Recognition of a DUF305 Protein by an Antibody Fv

The target was a DUF305 domain-containing protein from Pseudomonadota, possibly a single domain of it. Its binding site was a helical surface on which basic and acidic side chains lay among a few aliphatic ones.

Target sequence: MSLKLITAAVMLAATFTSPLVAQEMDHSKMGHGSMQTMAQPKGDNGPSSQAFAEANATMHEGMDITFTGNADIDFVRGMIAHHRGAIDMAKIELEYGKDENLRKLAEGIISAQEAEIKTMKDWLARNGG

Starting Fv: VH: EVQLVQSGAEVKKPGASVKVSCKASGYTKTNSYAYWVRQAPGQGLEWIGEINPADGGTNFNEKFKSRATLTVDTSTSTAYLELSSLRSEDTAVYYCARSWPMEYWGQGTLVTVSS VL: DIQMTQSPSSLSASVGDRVTITCKASQNIESALAWFQQKPGKAPKGLIYSASILQSGVPSRFSGSGSGTDFTLTISSLQPEDFATYYCQQYDTDPYTFGQGTKVEIK

Backbone model:
């Protein structure tokens, strides 16, 4: 995957959904900021579609970073947000999905991308990010 | 089958150093972090630090940073913890763990520090 | 350092009971939380990572939930082999820190 493709994905704004917004629907218990960011899915409006829409919106907001012009720093900051979104989507598959092979894939995605987030955070700590 | 085998128990005097080894076998993730955790008798778990074998980078609990050295010999799949300037409160079982986020654990190495 | 506080420190339950252990982080750790089981004289064994993902070979009666600061380990139907001490651990921010442990005793 080229850096340009990763950068383009970073330009799509998202926030990681606070764990409050997709589950219990008494919005008074969720805190005010998270209620402002609830996304509406296109097409189906069931629980899994709402969860995917929220994960996508959260990821895009987190990827909408202010560029420093240092490609390494910009890559790492955007990719941490991207990876959190991928983990969120994999967890949605594990919550609602039924295909055994996709569920195994989702577990692998979570494990690998958590490890990559650790590597990227360590790099930022050493290099001024 | 992944196994982590640690070196045997050690008895040390205060002020000495100890080096604990942790050899991985059956392990296919050669770039995964090696972690060190200790447990004093009757106590909970305490993270000492970690090393990334891909670049040798380390992170430490500040409590140990001045006295602990972590290394990995990738040719033998062996991680090492060296702890210097031992004190009686360093008496503990020392565990290694490998893979994210501590998937595999060694059997532990008892280090006793007594005069 | 991020402090991890477990509740309760110990509990007794019968075989077949539902057991719930909580873990609270002193700051937001997102979902970077693992659960471990330790039997006397043995190394810890990983149960759960990423708050909710079962490690390979862990029985399905174990489940984890939560994100942010509040996390829960549940054993849906306690078995005799589940007698152990359970630890949570955050891996969001160095140094990694463990909860103080919860000892589960079977009546």
């Amino acid at each position: 995957m080229s850096l340009k493709l990763i950068t383009a994905a970073v330009m799509l704004a998202a926030t990681f959904t606070s764990p409050l917004v997709a589950q219990e629907m008494d919005h008074s218990k969720m805190g005010h900021g998270s209620m402002q960011t609830m996304a509406q899915p296109k097409g189906d409006n069931g629980p899994s579609s709402q969860a995917f829409a929220e994960a996508n919106a959260t990821m895009h907001e987190g990827m909408d970073i202010t560029f420093t012009g240092n490609a390494d720093i910009d890559f790492v900051r955007g990719m941490i947000a991207h990876h959190r979104g991928a983990i969120d989507m994999a967890k949605i598959e594990l919550e609602y999905g039924k295909d055994e092979n996709l569920r195994k894939l989702a577990e692998g995605i979570i494990s690998a991308q958590e490890a990559e987030i650790k590597t990227m955070k360590d790099w930022l700590a050493r290099n001024g990010g | 089958e992944v196994q982590l085998v640690q070196s045997g128990a050690e008895v040390k005097k205060p002020g000495a150093s100890v080096k604990v080894s942790c050899k991985a076998s059956g392990y296919t993730k050669t770039n995964s972090y090696a972690y060190w955790v200790r447990q004093a008798p009757g106590q909970g778990l305490e993270w000492i630090g970690e090393i990334n074998p891909a670049d040798g980078g380390t992170n430490f609990n500040e409590k140990f940073k001045s006295r602990a050295t972590l290394t990995v010999d990738t040719s033998t799949s062996t991680a090492y913890l060296e702890l210097s300037s031992l004190r009686s409160e360093d008496t503990a079982v020392y565990y290694c763990a490998r893979s994210w986020p501590m998937e595999y654990w060694g059997q532990g190495t008892l280090v006793t520090v007594s005069s | 350092d991020i402090q991890m506080t477990q509740s309760p420190s110990s509990l007794s339950a019968s075989v077949g009971d539902r057991v719930t252990i909580t873990c609270k982080a002193s700051q937001n750790i997102e979902s970077a939380l693992a659960w471990f089981q330790q039997k006397p004289g043995k190394a810890p064994k990983g149960l759960i990572y990423s708050a909710s993902i079962l490690q390979s070979g862990v029985p399905s009666r174990f489940s984890g939930s939560g994100s942010g600061t509040d996390f829960t380990l549940t054993i849906s139907s306690l078995q005799p082999e589940d007698f152990a001490t359970y630890y949570c651990q955050q891996y969001d921010t160095d140094p990694y820190t463990f909860g103080q442990g919860t000892k589960v005793e079977i009546k």

Binder residues carry the prefix H: for the heavy chain or L: for the light chain, and target residues carry none. Numbering is sequential along each chain and follows no antibody scheme. Nothing was measured; all structures and effects on binding were computed.

At the start, H:Tyr33, H:Glu50, H:Trp100, L:Asp94 and L:Tyr96 surrounded the target's Lys118. H:Trp100, L:Ser50 and L:Tyr91 hydrogen-bonded to Glu114, and the light chain also reached Arg84, Lys91 and Lys121. This design was the first lead.

1. Judged against the starting lead, H:Tyr33 to Arg with L:Ile53 to Tyr conferred greatly diminished predicted binding. H:Tyr33 had rested against Lys118 and hydrogen-bonded to Asp122, while L:Ile53 had touched Ile110. The variant could not be placed reliably. Arginine may have been repelled by Lys118, but the two mutations were not separated.

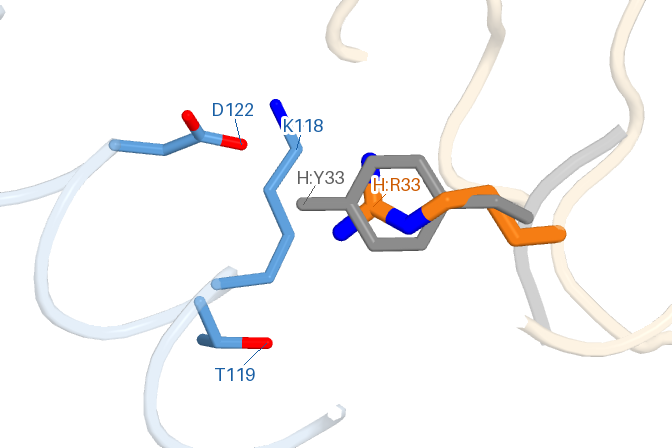
H:Tyr33 to Arg, overlaid on the earlier pose near Lys118, Thr119 and Asp122, with the old side chain gray, the new one orange and target residues blue. Only one of the repeated predictions is pictured each time, with dashes for its possible hydrogen bonds; a bond that most other predictions lack is treated as absent in the text.

2. Benchmarked against the current lead, the variant with L:Asp92 to Tyr and L:Asp94 to Ser ranked far lower for predicted binding. These CDR-L3 aspartates had formed salt bridges with Lys121 and Lys118, respectively. No dependable pose emerged, plausibly because neutral replacements could not supply either charge pair.

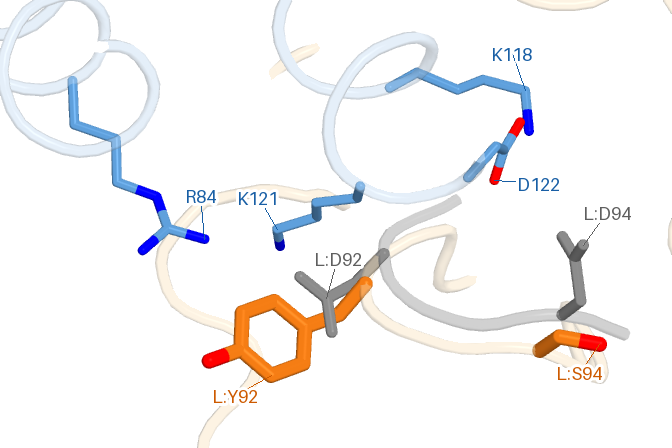
L:Asp92 to Tyr and L:Asp94 to Ser, with Arg84, Lys118, Lys121 and Asp122.

3. The modelled affinity of the H:Gly57 to Leu variant was higher than that of the current lead. Glycine, lacking a side chain, had made no steady contact from this CDR-H2 position, whereas leucine lay against Arg126. The pose shifted, and both H:Asn59 and the backbone of H:Thr58 gained hydrogen bonds to that arginine. Arginine offers a hydrocarbon stem as well as a polar tip, and engaging both probably helped. This variant became the lead.

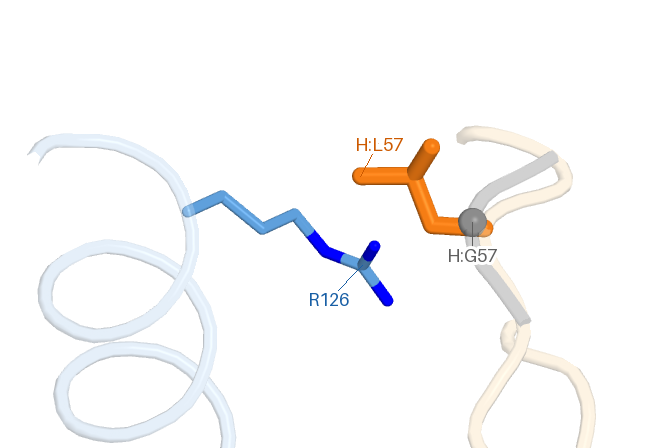
H:Gly57 to Leu beside Arg126.

4. Following L:Thr93 to Asp and L:Tyr96 to Phe, the complex showed improved predicted binding. L:Tyr96 by then only grazed Lys118, whereas phenylalanine settled against it. Neither residue at L:93 made a steady contact. Closer ring packing or extra negative charge near the target's lysines might have contributed, and both CDR-L3 mutations were carried forward.

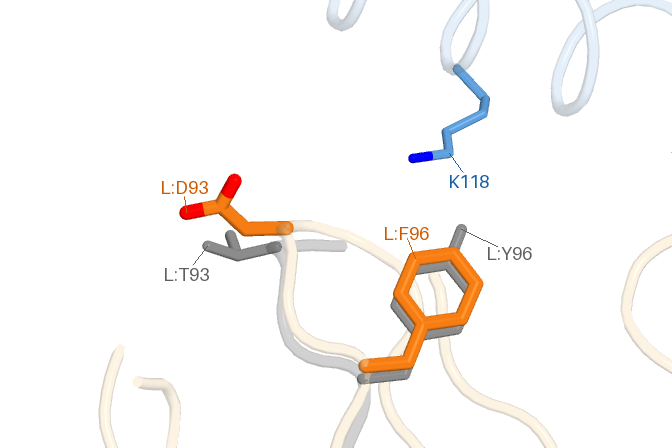
L:Tyr96 to Phe and L:Thr93 to Asp, with Lys118.

5. H:Tyr33 to Phe with L:Tyr49 to Phe, versus the current lead, was computed to bind more weakly. The pose shifted, and H:Phe33 in CDR-H1 met Glu114 and Ala115 instead of Lys118 and Asp122. The framework ring at L:49 moved from Ser111 to Asp88 and Lys91. Losing the hydrogen bond to Asp122 may have let the binder slip, although either missing hydroxyl could have mattered.

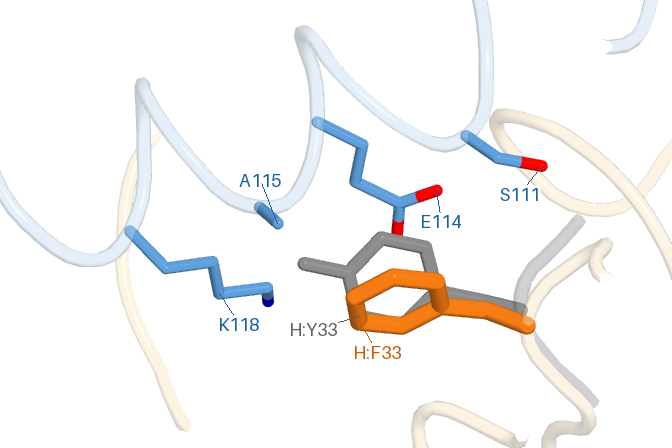
H:Tyr33 to Phe near Ser111, Glu114, Ala115 and Lys118, with the old binder overlaid on the new pose.

6. Judged against the current lead, H:Glu50 to Asp with L:Glu30 to Tyr conferred improved predicted binding. The shorter acid in CDR-H2 kept its salt bridge to Lys118 and remained near the like-charged Asp122. In CDR-L1, tyrosine preserved the packing against Arg84 and added a hydrogen bond. Elsewhere, H:Asn59 gained packing against Asp122 and L:Asp93 a salt bridge to Lys121, while H:Tyr33 lost its bond to Asp122. The benefit may have been spread over these adjustments, and both mutations entered the lead.

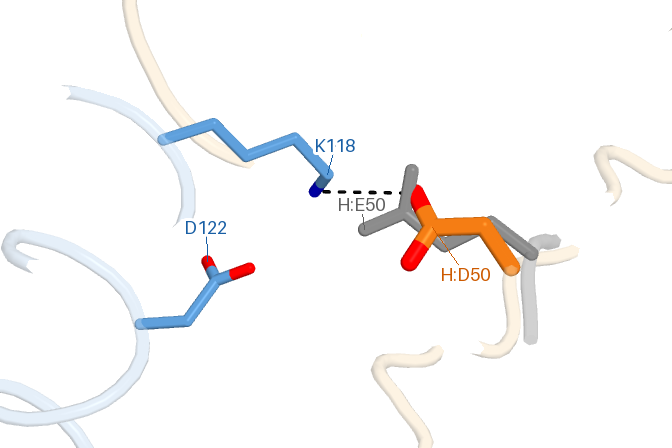
H:Glu50 to Asp, with Lys118 and Asp122.

7. Benchmarked against the current lead, L:Ser50 to Lys with L:Asp92 to Tyr ranked far lower for modelled binding. The small CDR-L2 serine had hydrogen-bonded to Lys91 and Glu114, and L:Asp92 had bridged Arg84 and Lys121. No reliable complex was obtained. Adding a positive charge beside Lys91 while removing an acid probably spoiled the charge match.

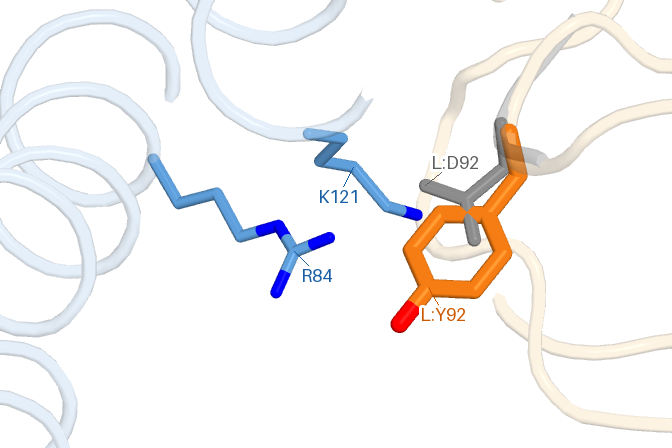
L:Asp92 to Tyr, overlaid on the earlier pose near Arg84 and Lys121.

8. With H:Leu57 to Val and L:Ile53 to Tyr, expected affinity was lower than that of the current lead. Valine still touched Arg126. In CDR-L2, isoleucine had contacted both Glu107 and Ile110, whereas tyrosine engaged only Glu107, adding a hydrogen bond. That bond apparently did not repay the lost nonpolar contact, the shorter side chain at H:57, or both.

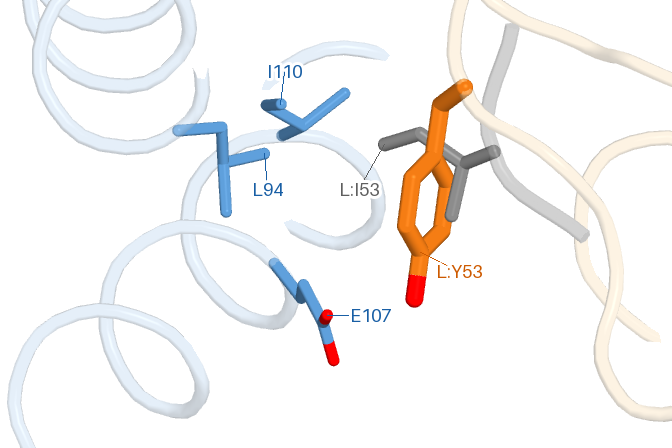
L:Ile53 to Tyr, with Leu94, Glu107 and Ile110.

9. Following H:Asn59 to Asp and L:Ser31 to Arg, predicted binding was severely impaired. The asparagine had hydrogen-bonded to Asp122 and Arg126, and the serine to Lys91. Their replacements formed salt bridges, H:Asp59 with Lys118 and L:Arg31 with Asp88, but sat near the like charges of Asp122 and Lys91, respectively. L:Ser50 also lost a hydrogen bond to Lys91. Neutral polar groups seemed better suited to these patches of mixed charge.

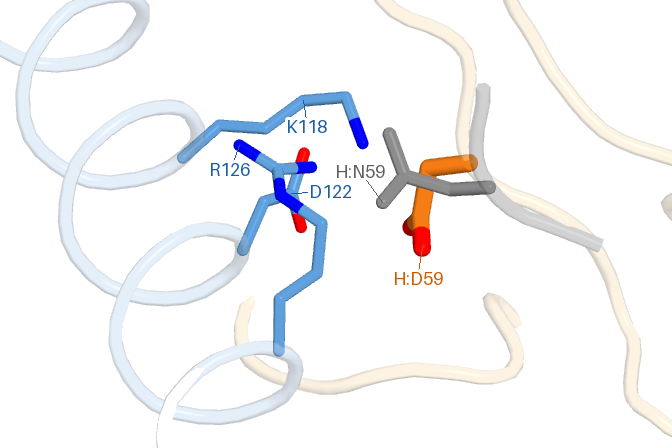
H:Asn59 to Asp, with Lys118, Asp122 and Arg126.

10. H:Tyr33 to Arg with H:Leu57 to Asp, versus the current lead, was predicted to bind far more weakly. The tyrosine had lain against Lys118 and hydrogen-bonded to Thr119, and the leucine had leaned on Arg126. The new pose was too uncertain to interpret, but charged groups may have been poor substitutes for these packing surfaces.

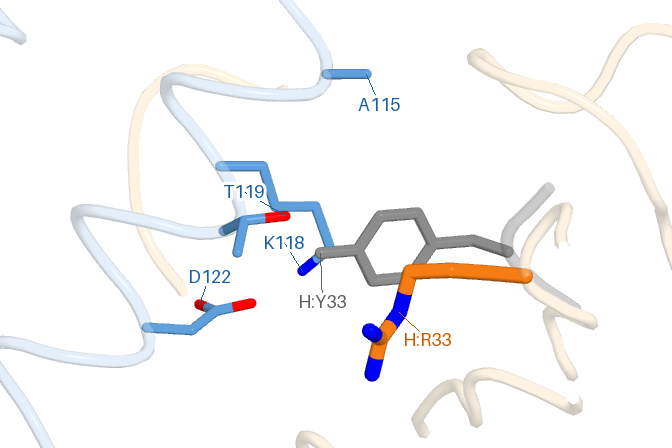
H:Tyr33 to Arg, overlaid on the earlier pose near Ala115, Lys118, Thr119 and Asp122.

11. Judged against the current lead, H:Trp100 to Phe with L:Ser31 to Thr conferred little change in predicted binding. The smaller CDR-H3 ring still covered Glu114, Ala115 and Lys118, though it gave up Ser111 and the hydrogen bond to Glu114. Threonine kept the bond to Lys91. Aromatic packing thus appeared to matter more than the indole's hydrogen bond. Neither mutation was adopted.

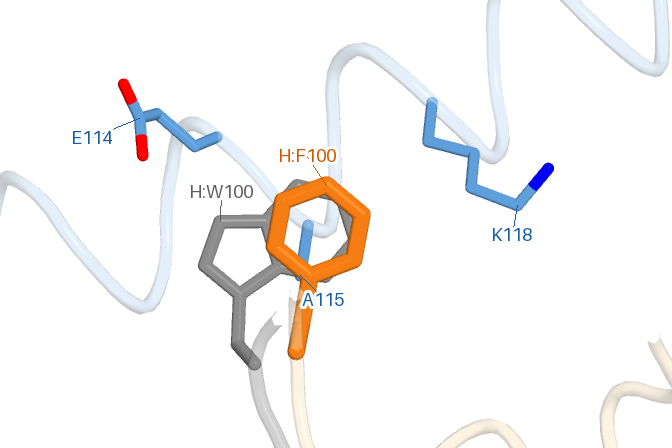
H:Trp100 to Phe near Glu114, Ala115 and Lys118, with the old binder overlaid on the new pose.

12. Benchmarked against the current lead, the reversions L:Asp93 to Thr and L:Phe96 to Tyr together ranked about equally for computed binding. Threonine only brushed Lys121, the aspartate's salt-bridge partner, and tyrosine hydrogen-bonded to Lys118 where phenylalanine had packed. H:Tyr35 gained contact with Lys118, while L:Asp94 lost its salt bridge there and H:Asn59 its bond to Arg126. The contacts did not explain why undoing an earlier gain cost so little. The lead was retained.

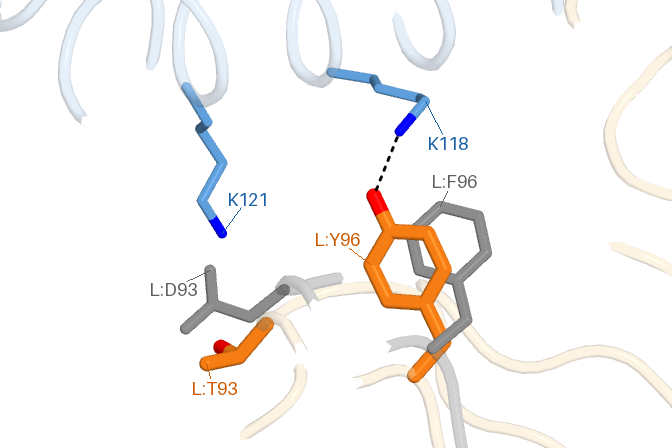
L:Phe96 to Tyr and L:Asp93 to Thr, with Lys118 and Lys121.

13. With L:Ser31 to Thr alone, modelled affinity was about the same as that of the current lead. Both residues hydrogen-bonded to Lys91, so the extra methyl group seemed to be accommodated without benefit. Serine stayed in the lead.

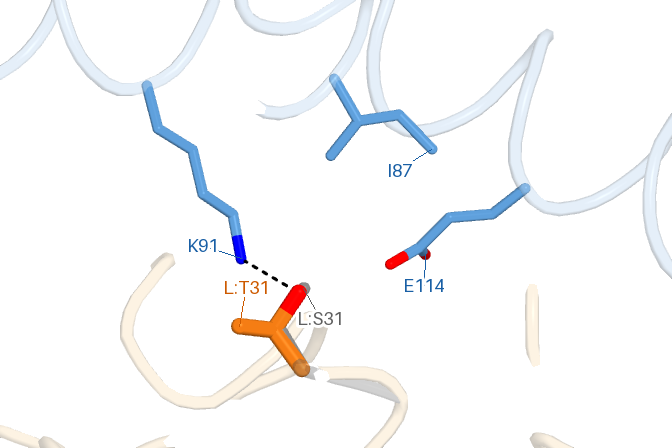
L:Ser31 to Thr, with Ile87, Lys91 and Glu114.

14. Following L:Asp92 to Tyr alone, the complex showed greatly impaired predicted binding. The aspartate had made salt bridges to Arg84 and Lys121 and a backbone hydrogen bond to the latter, whereas the variant found no convincing pose. Whether through lost charge or added bulk, this mutation could by itself account for the losses in variants 2 and 7.

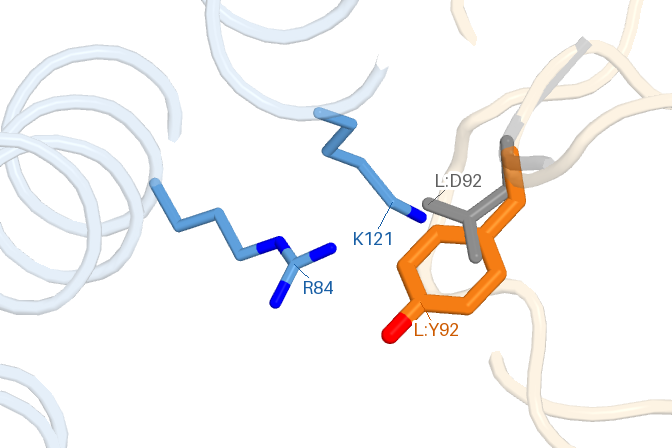
L:Asp92 to Tyr, superimposed on the earlier pose beside Arg84 and Lys121.

15. L:Ser31 to Thr with L:Asp92 to Tyr, versus the current lead, was computed to bind far more weakly. With no trustworthy pose, the former contacts to Lys91, Arg84 and Lys121 could not be followed. The single mutations pointed to the tyrosine as the cause, with threonine offering no rescue.

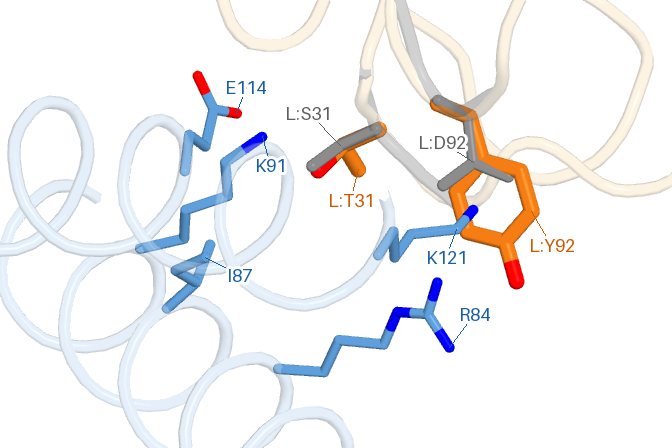
L:Asp92 to Tyr and L:Ser31 to Thr, overlaid on the earlier pose near Arg84, Lys91 and Lys121.

16. Judged against the current lead, H:Leu57 to Gln with L:Asp94 to Lys conferred sharply diminished predicted binding. Leucine had contacted Arg126, and the aspartate had paired with Lys118 despite lying near Asp122. The variant's placement was unresolved. Charge reversal beside Lys118 was a likely cause, though the more polar residue at H:57 may have contributed.

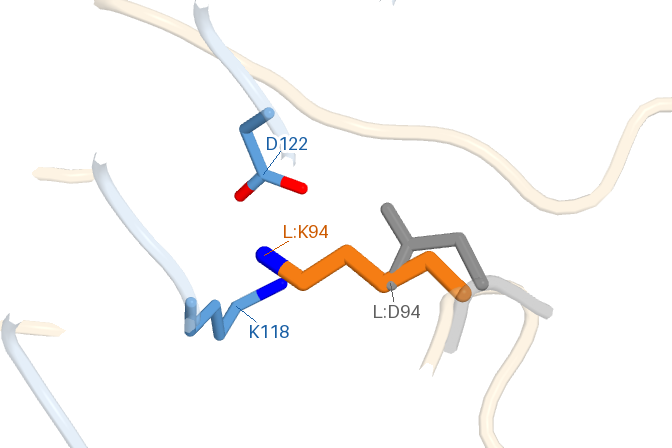
L:Asp94 to Lys, overlaid on the earlier pose near Lys118 and Asp122.

17. Benchmarked against the current lead, H:Asp50 to Trp ranked far lower for predicted binding. The indole pressed against Lys118 and Asp122, but the salt bridge to Lys118 was gone, and H:Asn59 lost its contacts with Asp122 and Arg126. Removing the like charge near Asp122 apparently could not offset these losses.

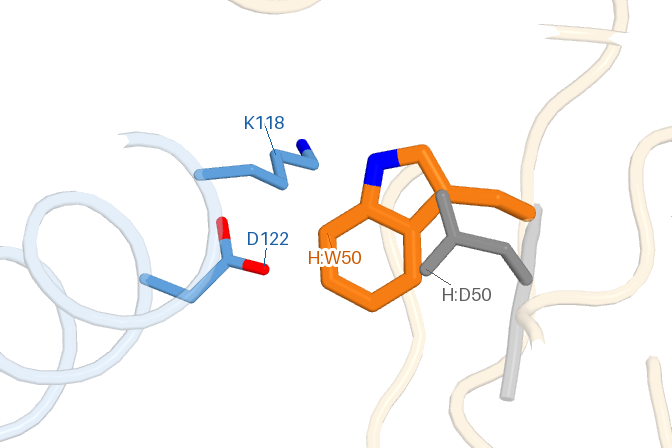
H:Asp50 to Trp, with Lys118 and Asp122.

The best design overall was variant 6, which carried H:Glu50 to Asp, H:Gly57 to Leu, L:Glu30 to Tyr, L:Thr93 to Asp and L:Tyr96 to Phe. Its predicted binding was far better than that of the start, and its interface was modelled with confidence.

Final Fv: VH: EVQLVQSGAEVKKPGASVKVSCKASGYTKTNSYAYWVRQAPGQGLEWIGDINPADGLTNFNEKFKSRATLTVDTSTSTAYLELSSLRSEDTAVYYCARSWPMEYWGQGTLVTVSS VL: DIQMTQSPSSLSASVGDRVTITCKASQNIYSALAWFQQKPGKAPKGLIYSASILQSGVPSRFSGSGSGTDFTLTISSLQPEDFATYYCQQYDDDPFTFGQGTKVEIK

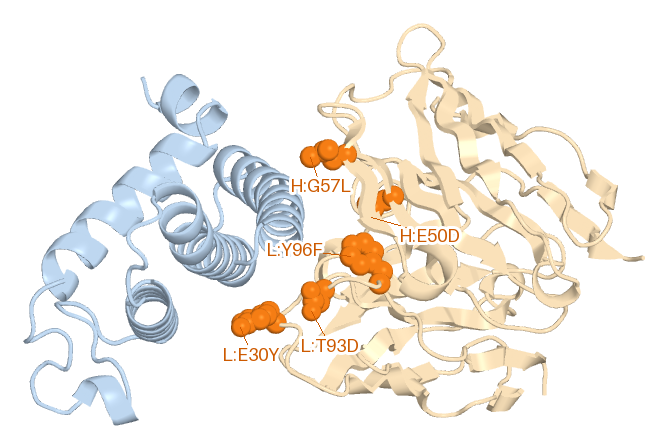
The final complex, with the target pale blue, the binder pale orange and side chains that differ from the start as orange spheres.

The predictions favored acids facing the target's basic residues: most clearly L:Asp92 at Arg84 and Lys121 and an acid at H:50 near Lys118, and probably L:Asp94 as well. They favored packing from leucine at H:57 against Arg126 and, on evidence from paired mutations only, tyrosine at H:33 and L:30 and isoleucine at L:53. Neutral hydrogen-bonding residues appeared to suit the mixed charges facing H:59, L:31 and L:50. There was latitude for Trp or Phe at H:100, Phe or Tyr at L:96, Asp or Thr at L:93, and Ser or Thr at L:31. The predictions disfavored bulky aromatics in place of the acids at L:92 and H:50, and variants that put positive charge beside Lys118 or Lys91 or gained a salt bridge at the expense of existing hydrogen bonds.